# Substitutions in an antibody Fv against a plasmid stabilization system protein

The target is a plasmid stabilization system protein from Deinococci.

Target sequence: MTFEVVFTREADADLEAITDTRTRAAIIRKASELETEPMAKGKPLSGSLKDYRSLRAAGQRYRTIYQVGVLEGRVTVVVIGIRQEDDKRDVYGVAGKR

Starting Fv, numbered sequentially along each chain (H: heavy, L: light; target residues have no prefix): VH: EVQLVQSGGGLVQPGRSLRLSCTASGFTSGILRVSWVRQAPGKGLEWVGFITKYFSKTTTEYAASVKGRFTISRDDSKSIAYLQMNSLKTEDTAVYYCTRYYKKDQYWGQGTLVTVSS VL: DVVMTQSPLSLPVTPGEPASISCRSSQSLGEILGKARLDWYLQKPGQSPQLLIYLASKRQSGVPDRFSGSGSGTDFTLKISRVEAEDVGVYYCMQDSGYPPETFGPGTKVDIK

In silico complex, binder last:
Amino acid sequence: MTFEVVFTREADADLEAITDTRTRAAIIRKASELETEPMAKGKPLSGSLKDYRSLRAAGQRYRTIYQVGVLEGRVTVVVIGIRQEDDKRDVYGVAGKR
Amino acid sequence: EVQLVQSGGGLVQPGRSLRLSCTASGFTSGILRVSWVRQAPGKGLEWVGFITKYFSKTTTEYAASVKGRFTISRDDSKSIAYLQMNSLKTEDTAVYYCTRYYKKDQYWGQGTLVTVSS
Amino acid sequence: DVVMTQSPLSLPVTPGEPASISCRSSQSLGEILGKARLDWYLQKPGQSPQLLIYLASKRQSGVPDRFSGSGSGTDFTLKISRVEAEDVGVYYCMQDSGYPPETFGPGTKVDIK
């Protein structure tokens, strides 16, 4: 089954904040892989983000937070953020505050 | 400094064509999503359609009232979006706005009047 | 299509007083991170529309805190805690459920009486 991958307005803003074109392209390319088997390619999240999944990108530095609408055949990317080894809450904090 | 500047409107007869332009100024490169919204004289706002491009994939969507007659396109090298309007009807008379996001803010063009009249 | 309605359609106000505008959708709106995909716009006389509120309750950058949005499901409200003369114009709600078409309410004209 092939899914349509879309980005929210907020995720578009996250992409625009990444000025390195190679990094941006890598994130977008990795997100395009979610067109197939999106439930197998990221890891599920828990707590307040239990309906969302996280995909690693750009050499493990970035996280793409997404939701799968199986009935709609759609993957919605809602957050793109850098991984903070010292403060994992920054990624979830950004997603939770949206 | 960040702004959308529109051009290309005017008075045309039913059945004719016009192309509207929406030029972005002050935006840095990034994901381009451009929407068109119109407002008939004295009326409310109506969504017309949008264009997005992610990586190599371009997607367009249109309101039912214009689908098949209007085409949204873009020239990323010039930072311009276009609304090609074919087979115009008197019902298409409106001010046409382009709009897009940039860093979580939404920007609107100044509006372009299109009048379709015999 | 999702039909949006607004009440009232005309709202005369006195500066310094509160104002409230209701918006209803014909069906429950889709959510992102628990927030309905409902926007509020203001179109001041002679100007292009400007975004005030997105995701039902989030203020756009530069929008004064006297504006607040609330609601979920099918019922949404925009409140102005203390109307100022510059707030005159037509207020539109708009849904962006992720499925075309995006649709606007009919507008609420706010005027100084």

All structures and effects described here come from computation, not from experiment.

## Trial 1: H:Y54K, H:K57F and L:D96S

Together, H:Y54K, H:K57F and L:D96S score about level with the starting design, which remains the running best. In CDR-H2, H:K54 keeps the tyrosine's contact with F7, adds I28 and replaces a hydrogen bond to D12 with a salt bridge, while H:F57 rests against E35. In CDR-L3, L:S96 loses a faint contact with R9, and L:Y99 no longer packs against E72. Gains and losses may cancel.

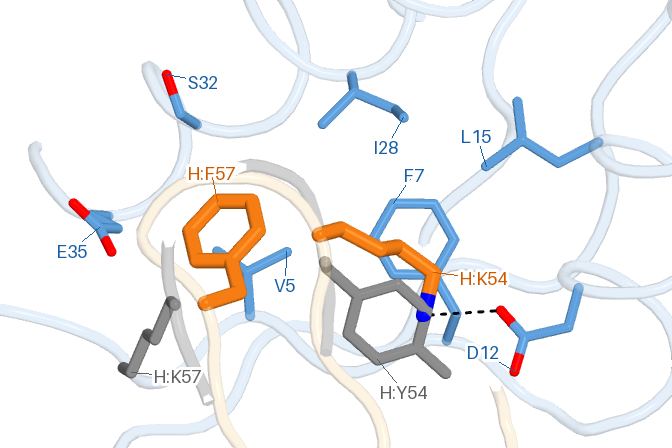
H:Y54K and H:K57F near F7, D12, I28 and E35, with old side chains gray, new ones orange and target residues blue. Here and below, any dashes link polar atoms that lie close in one sampled model; the discussion ignores those that don't recur across predictions.

## Trial 2: H:F55L

H:F55L scores above the running best and is carried forward. The phenylalanine in CDR-H2 packs only against I28, whereas leucine reaches A25, I28 and R29. A smaller, branched side chain probably fits this helical surface more closely than a flat ring.

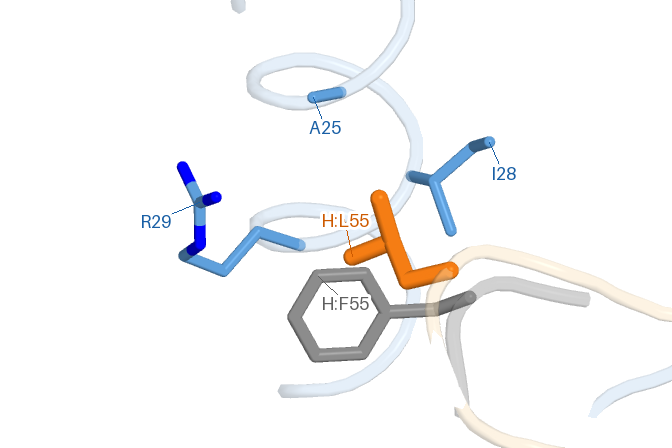
H:F55L beside A25, I28 and R29.

## Trial 3: H:R33Q, L:L33Q and L:D39E

With H:R33Q, L:L33Q and L:D39E, the design scores far below the running best. No reliable pose emerges, so only the old contacts are known. H:R33 in CDR-H1 pairs with D12 and L:D39 in CDR-L1 with R9, while L:L33 lies against Y52, V78, A95 and R98. The trial alters two salt bridges and a hydrophobic contact at once, and cannot say which matters most.

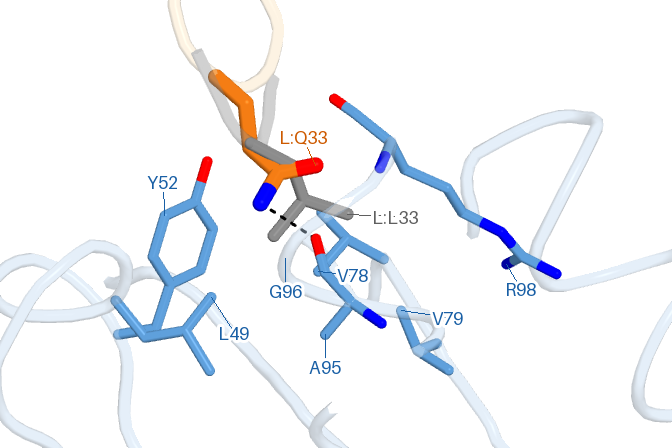
L:L33Q with Y52, V78, A95 and R98.

## Trial 4: L:L33V

L:L33V scores below the running best. Valine keeps the backbone hydrogen bond to Y52 and packs against L49 and Y52, but gives up V78, A95 and R98. It seems too short to span this largely nonpolar patch.

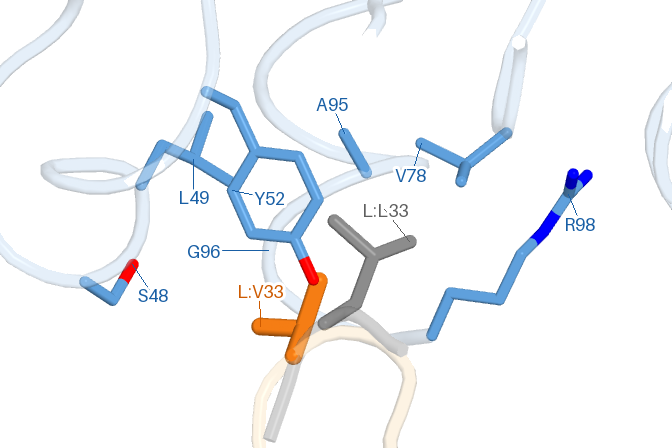
L:L33V among L49, Y52, V78, A95 and R98.

## Trial 5: H:K104Y

The design with H:K104Y scores above the running best and replaces it. The lysine in CDR-H3 only grazes A13. Tyrosine lays its ring on that small helical residue and hydrogen-bonds to D14, which probably explains the gain. Elsewhere, L:G98 gains a backbone hydrogen bond to R74, and the salt bridge from H:R33 to D12 is lost.

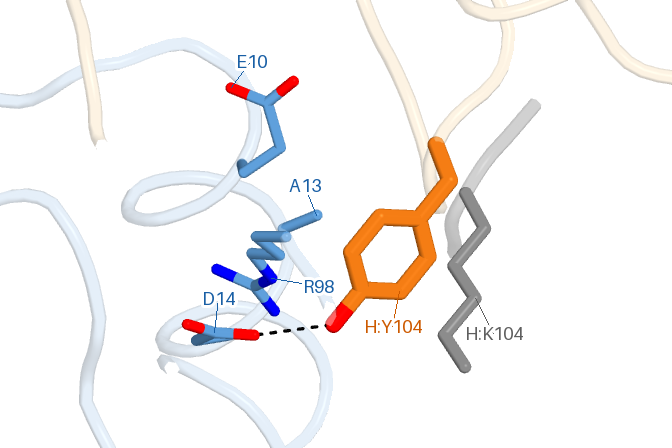
H:K104Y near A13 and D14.

## Trial 6: H:Y54K, H:Y101W and L:K58N

Combining H:Y54K, H:Y101W and L:K58N gives a design that scores below the running best. H:K54 again forms a salt bridge with D12, and it touches I28 as well as F7 and L15. In CDR-H3, H:W101 packs against R9 as the tyrosine does, and in CDR-L2, L:N58 stays peripheral. Nearby, L:R37 pairs with E10 but approaches the like-charged R9. These contacts identify no single cause.

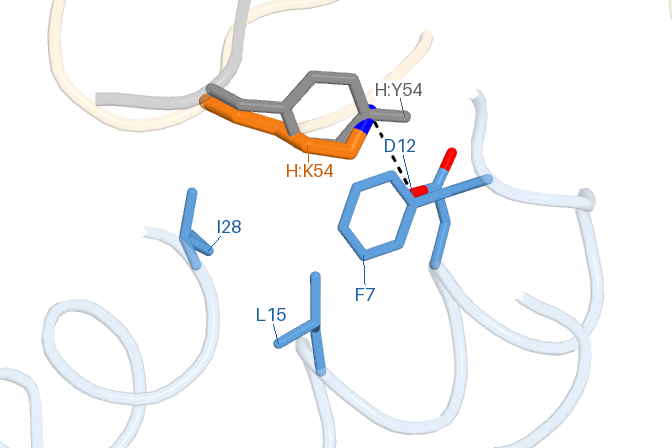
H:Y54K with F7, D12, L15 and I28.

## Trial 7: H:Y104G

H:Y104G scores below the running best. Removing the side chain removes both the packing on A13 and the hydrogen bond to D14, supporting the idea that these contacts are useful. Glycine may also loosen the loop.

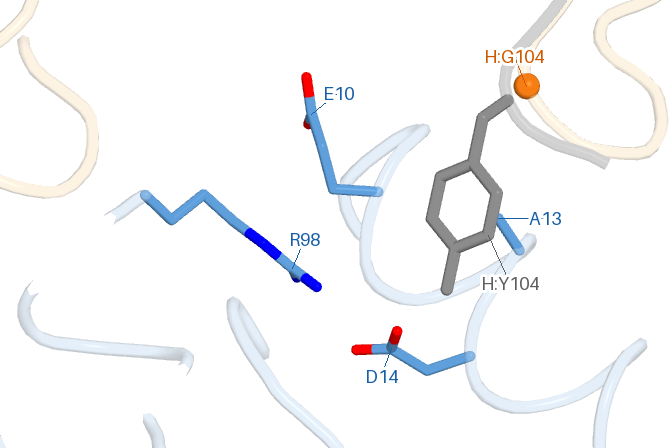
H:Y104G opposite A13 and D14.

## Trial 8: H:L32V, H:R33S and L:L33I

The set H:L32V, H:R33S and L:L33I scores far below the running best. Both shortened CDR-H1 residues lose touch with the target, including the packing of H:L32 against D12 and E16, and H:Y54 loses L15. L:I33 exchanges V78 for L49 and A95. The thinner heavy-chain contact is a plausible cause, though no substitution is isolated.

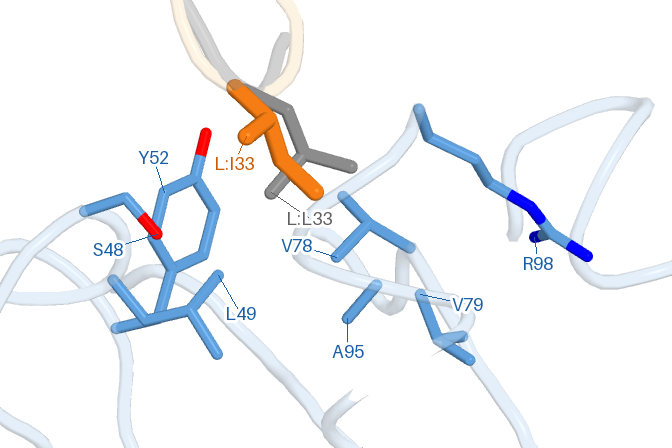
L:L33I among L49, Y52, V78, A95 and R98.

## Trial 9: L:L33F

L:L33F scores about the same as the running best and is not kept. Phenylalanine preserves the leucine's contacts with Y52, V78 and R98 and adds L49. The patch appears to have room for a ring, without rewarding it here.

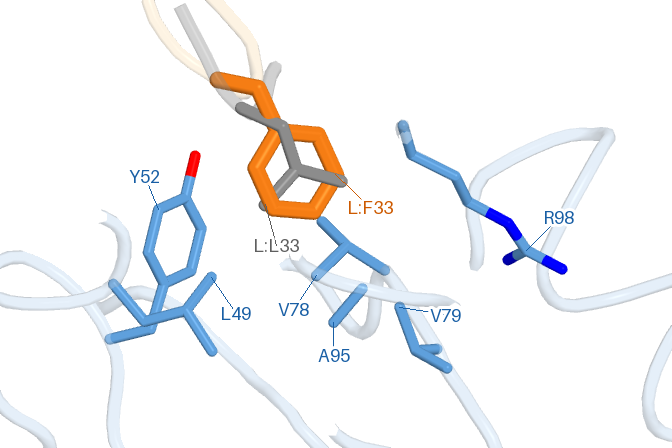
L:L33F with L49, Y52, V78 and R98.

## Trial 10: H:L55R

With H:L55R, the design scores below the running best. Arginine abandons A25 and I28 and places its positive charge beside R29. Lost hydrophobic packing and charge repulsion probably outweigh the new polar contacts that CDR-H1 makes with F7, D12 and E16.

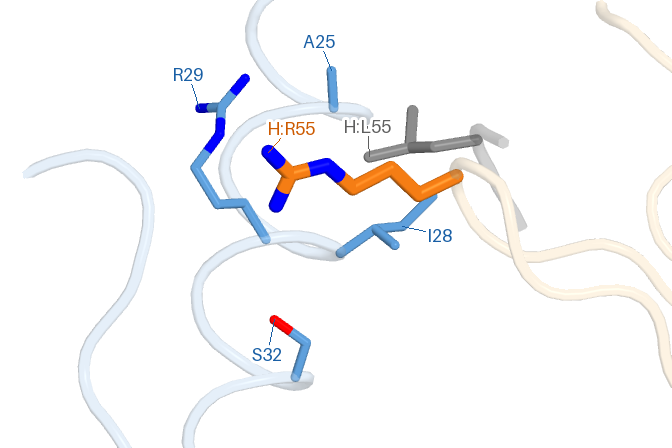
H:L55R beside A25, I28 and R29.

## Trial 11: H:Y104R

H:Y104R scores on a par with the running best, so tyrosine stays. Arginine still covers A13 and forms a salt bridge with D14, although it lies near the like-charged R98. Reaching both A13 and D14, which neither lysine nor glycine does, seems to matter more than aromaticity.

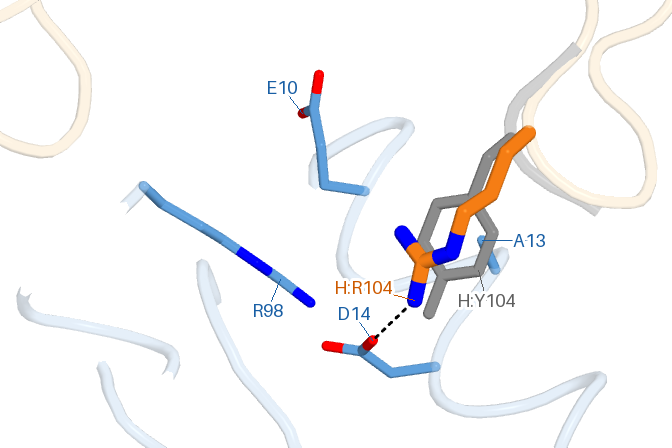
H:Y104R near A13, D14 and R98.

## Trial 12: H:L55F

Restoring phenylalanine through H:L55F scores far below the running best. The ring only brushes I28 and R29, and the contact with A25 disappears. This agrees with trial 2 and suggests that the site selects for shape as well as hydrophobicity.

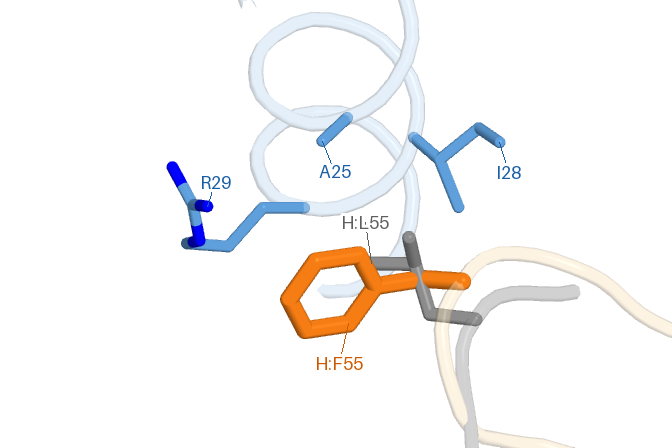
H:L55F beside A25, I28 and R29.

## Trial 13: L:G98Q

L:G98Q scores roughly level with the running best and is not adopted. The glycine in CDR-L3 makes a backbone hydrogen bond to R74, whereas glutamine makes no lasting contact. That bond appears to be dispensable.

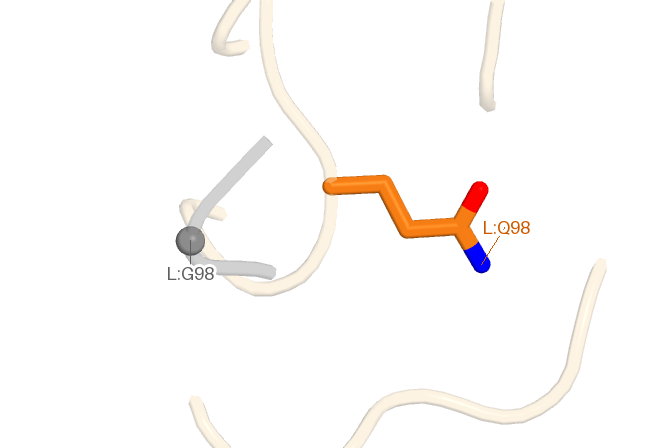
L:G98Q, with the old binder laid onto the new pose and no target residue close enough to draw.

## Trial 14: H:Y102K, L:G34M and L:K58S

The design carrying H:Y102K, L:G34M and L:K58S scores below the running best. H:Y102 in CDR-H3 packs against E16, which lysine scarcely reaches despite its complementary charge. L:M34 in CDR-L1 merely skims S48, and L:S58 loses faint contacts with K97 and R98. The lost packing on E16 may be responsible, but the three effects cannot be separated.

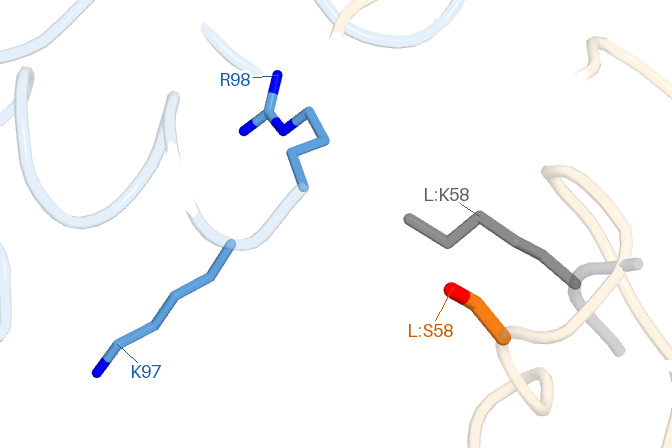
L:K58S near K97 and R98.

## Trial 15: L:L33Q

On its own, L:L33Q scores far below the running best. Glutamine keeps the contacts with Y52 and R98 and adds a hydrogen bond to the backbone of A95, but loses V78. A polar amide is probably a poor substitute for hydrocarbon on this patch. This substitution could account for much of the drop in trial 3.

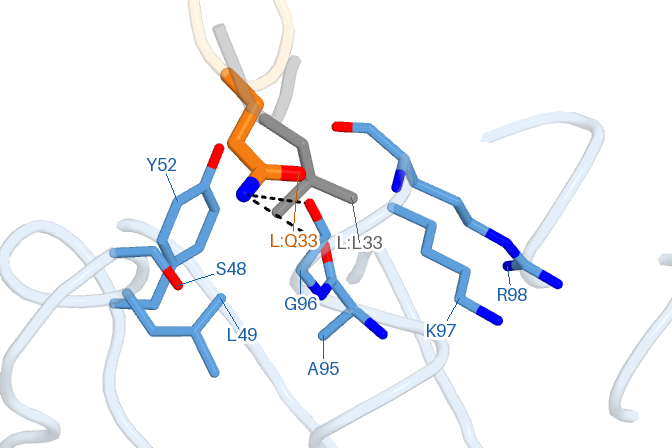
L:L33Q with Y52, A95 and R98.

## Trial 16: H:G30K

H:G30K scores far below the running best. Both glycine and lysine make only glancing contact with E16, and H:R33 regains its salt bridge with D12, so the contacts do not explain the drop. CDR-H1 may need a backbone conformation that glycine adopts more easily.

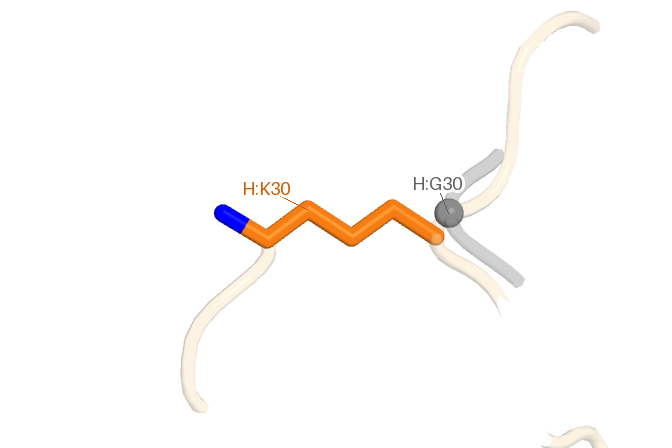
H:G30K, with no target residue close enough to draw.

## Trial 17: L:I32H

After L:I32H, the design scores below the running best. Histidine touches the same residues as isoleucine in CDR-L1, T8 and V78, and salt bridges appear from L:R37 to E10 and from L:D96 to R9. The cause is unclear. The more polar ring may suit V78 less well, and L:R37 also comes close to the like-charged R9.

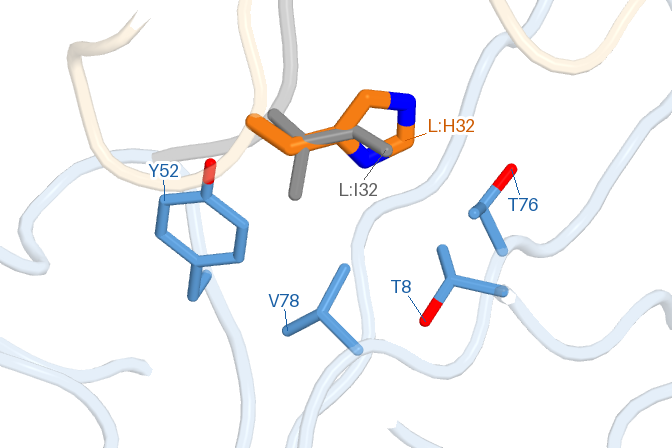
L:I32H against T8 and V78.

## Trial 18: H:Y101W, L:I32Y and L:L33F

Together, H:Y101W, L:I32Y and L:L33F score above the running best, and all three are kept. H:W101 still packs against R9. L:Y32 retains T8 and V78, extends to E10 and R98, and hydrogen-bonds to R98 and the backbone of V78. L:F33 adds L49 and V79 but loses the backbone hydrogen bond to Y52. H:Y104 also gains a hydrogen bond to R98, and L:R37 again pairs with E10.

Unlike histidine, tyrosine at L:32 makes new packing and polar contacts, so it is a plausible contributor. It is never tested alone, however, and the gain belongs to the combination.

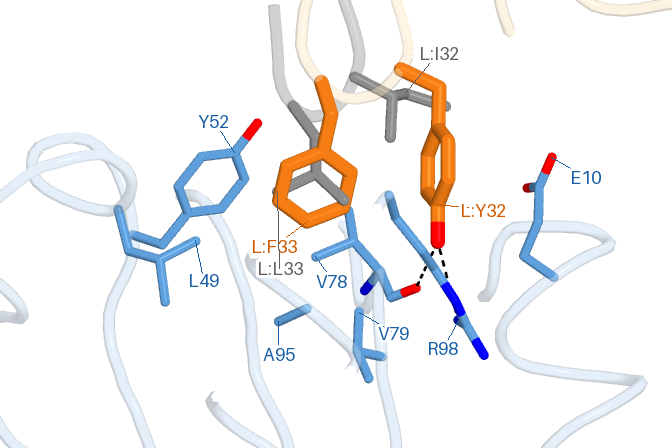
L:L33F and L:I32Y with E10, L49, Y52, V78, V79 and R98.

## The final design

The best design overall carries H:F55L, H:Y101W, H:K104Y, L:I32Y and L:L33F. It scores far above the starting design, and its interface is predicted with confidence.

Final sequence: VH: EVQLVQSGGGLVQPGRSLRLSCTASGFTSGILRVSWVRQAPGKGLEWVGFITKYLSKTTTEYAASVKGRFTISRDDSKSIAYLQMNSLKTEDTAVYYCTRWYKYDQYWGQGTLVTVSS VL: DVVMTQSPLSLPVTPGEPASISCRSSQSLGEYFGKARLDWYLQKPGQSPQLLIYLASKRQSGVPDRFSGSGSGTDFTLKISRVEAEDVGVYYCMQDSGYPPETFGPGTKVDIK

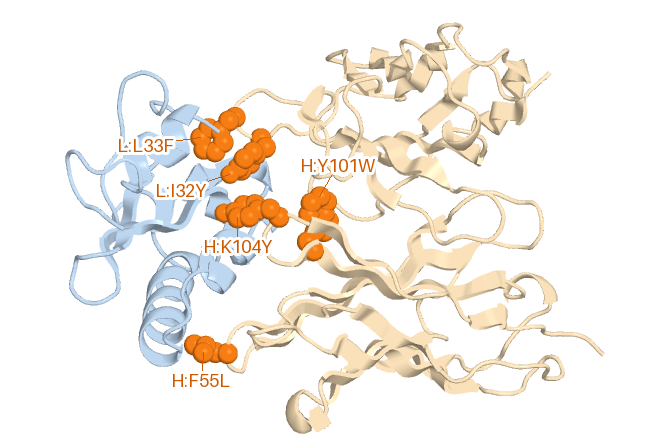
The whole final complex, with the target pale blue, the binder pale orange and side chains that differ from the start as orange spheres.

## What the target wants from a binder

The predictions favor close packing at three sites. The helical surface of A25, I28 and R29 prefers leucine at H:55 to phenylalanine or arginine. A13 and D14 want a large side chain at H:104 that covers the first and bonds to the second, as tyrosine and arginine do. The patch around Y52, V78 and R98 wants a sizeable hydrophobic residue at L:33, leucine or phenylalanine. Beside it, tyrosine at L:32 is favored as part of a combination with L:F33 and H:W101.

The modelled interface also rests on H:Y54 against F7, D12, L15 and I28, on H:L32 and H:Y102 against E16, and on H:W101 against R9. Salt bridges join H:K57 to E35, H:R100 to E16, L:R37 to E10 and L:D39 to R9. None of these positions is tested singly.

The predictions argue against a positive charge beside R29, valine or glutamine at L:33, histidine at L:32, glycine at H:104 and lysine in place of H:G30. They also suggest that an extra hydrogen bond or salt bridge often fails to make up for lost packing.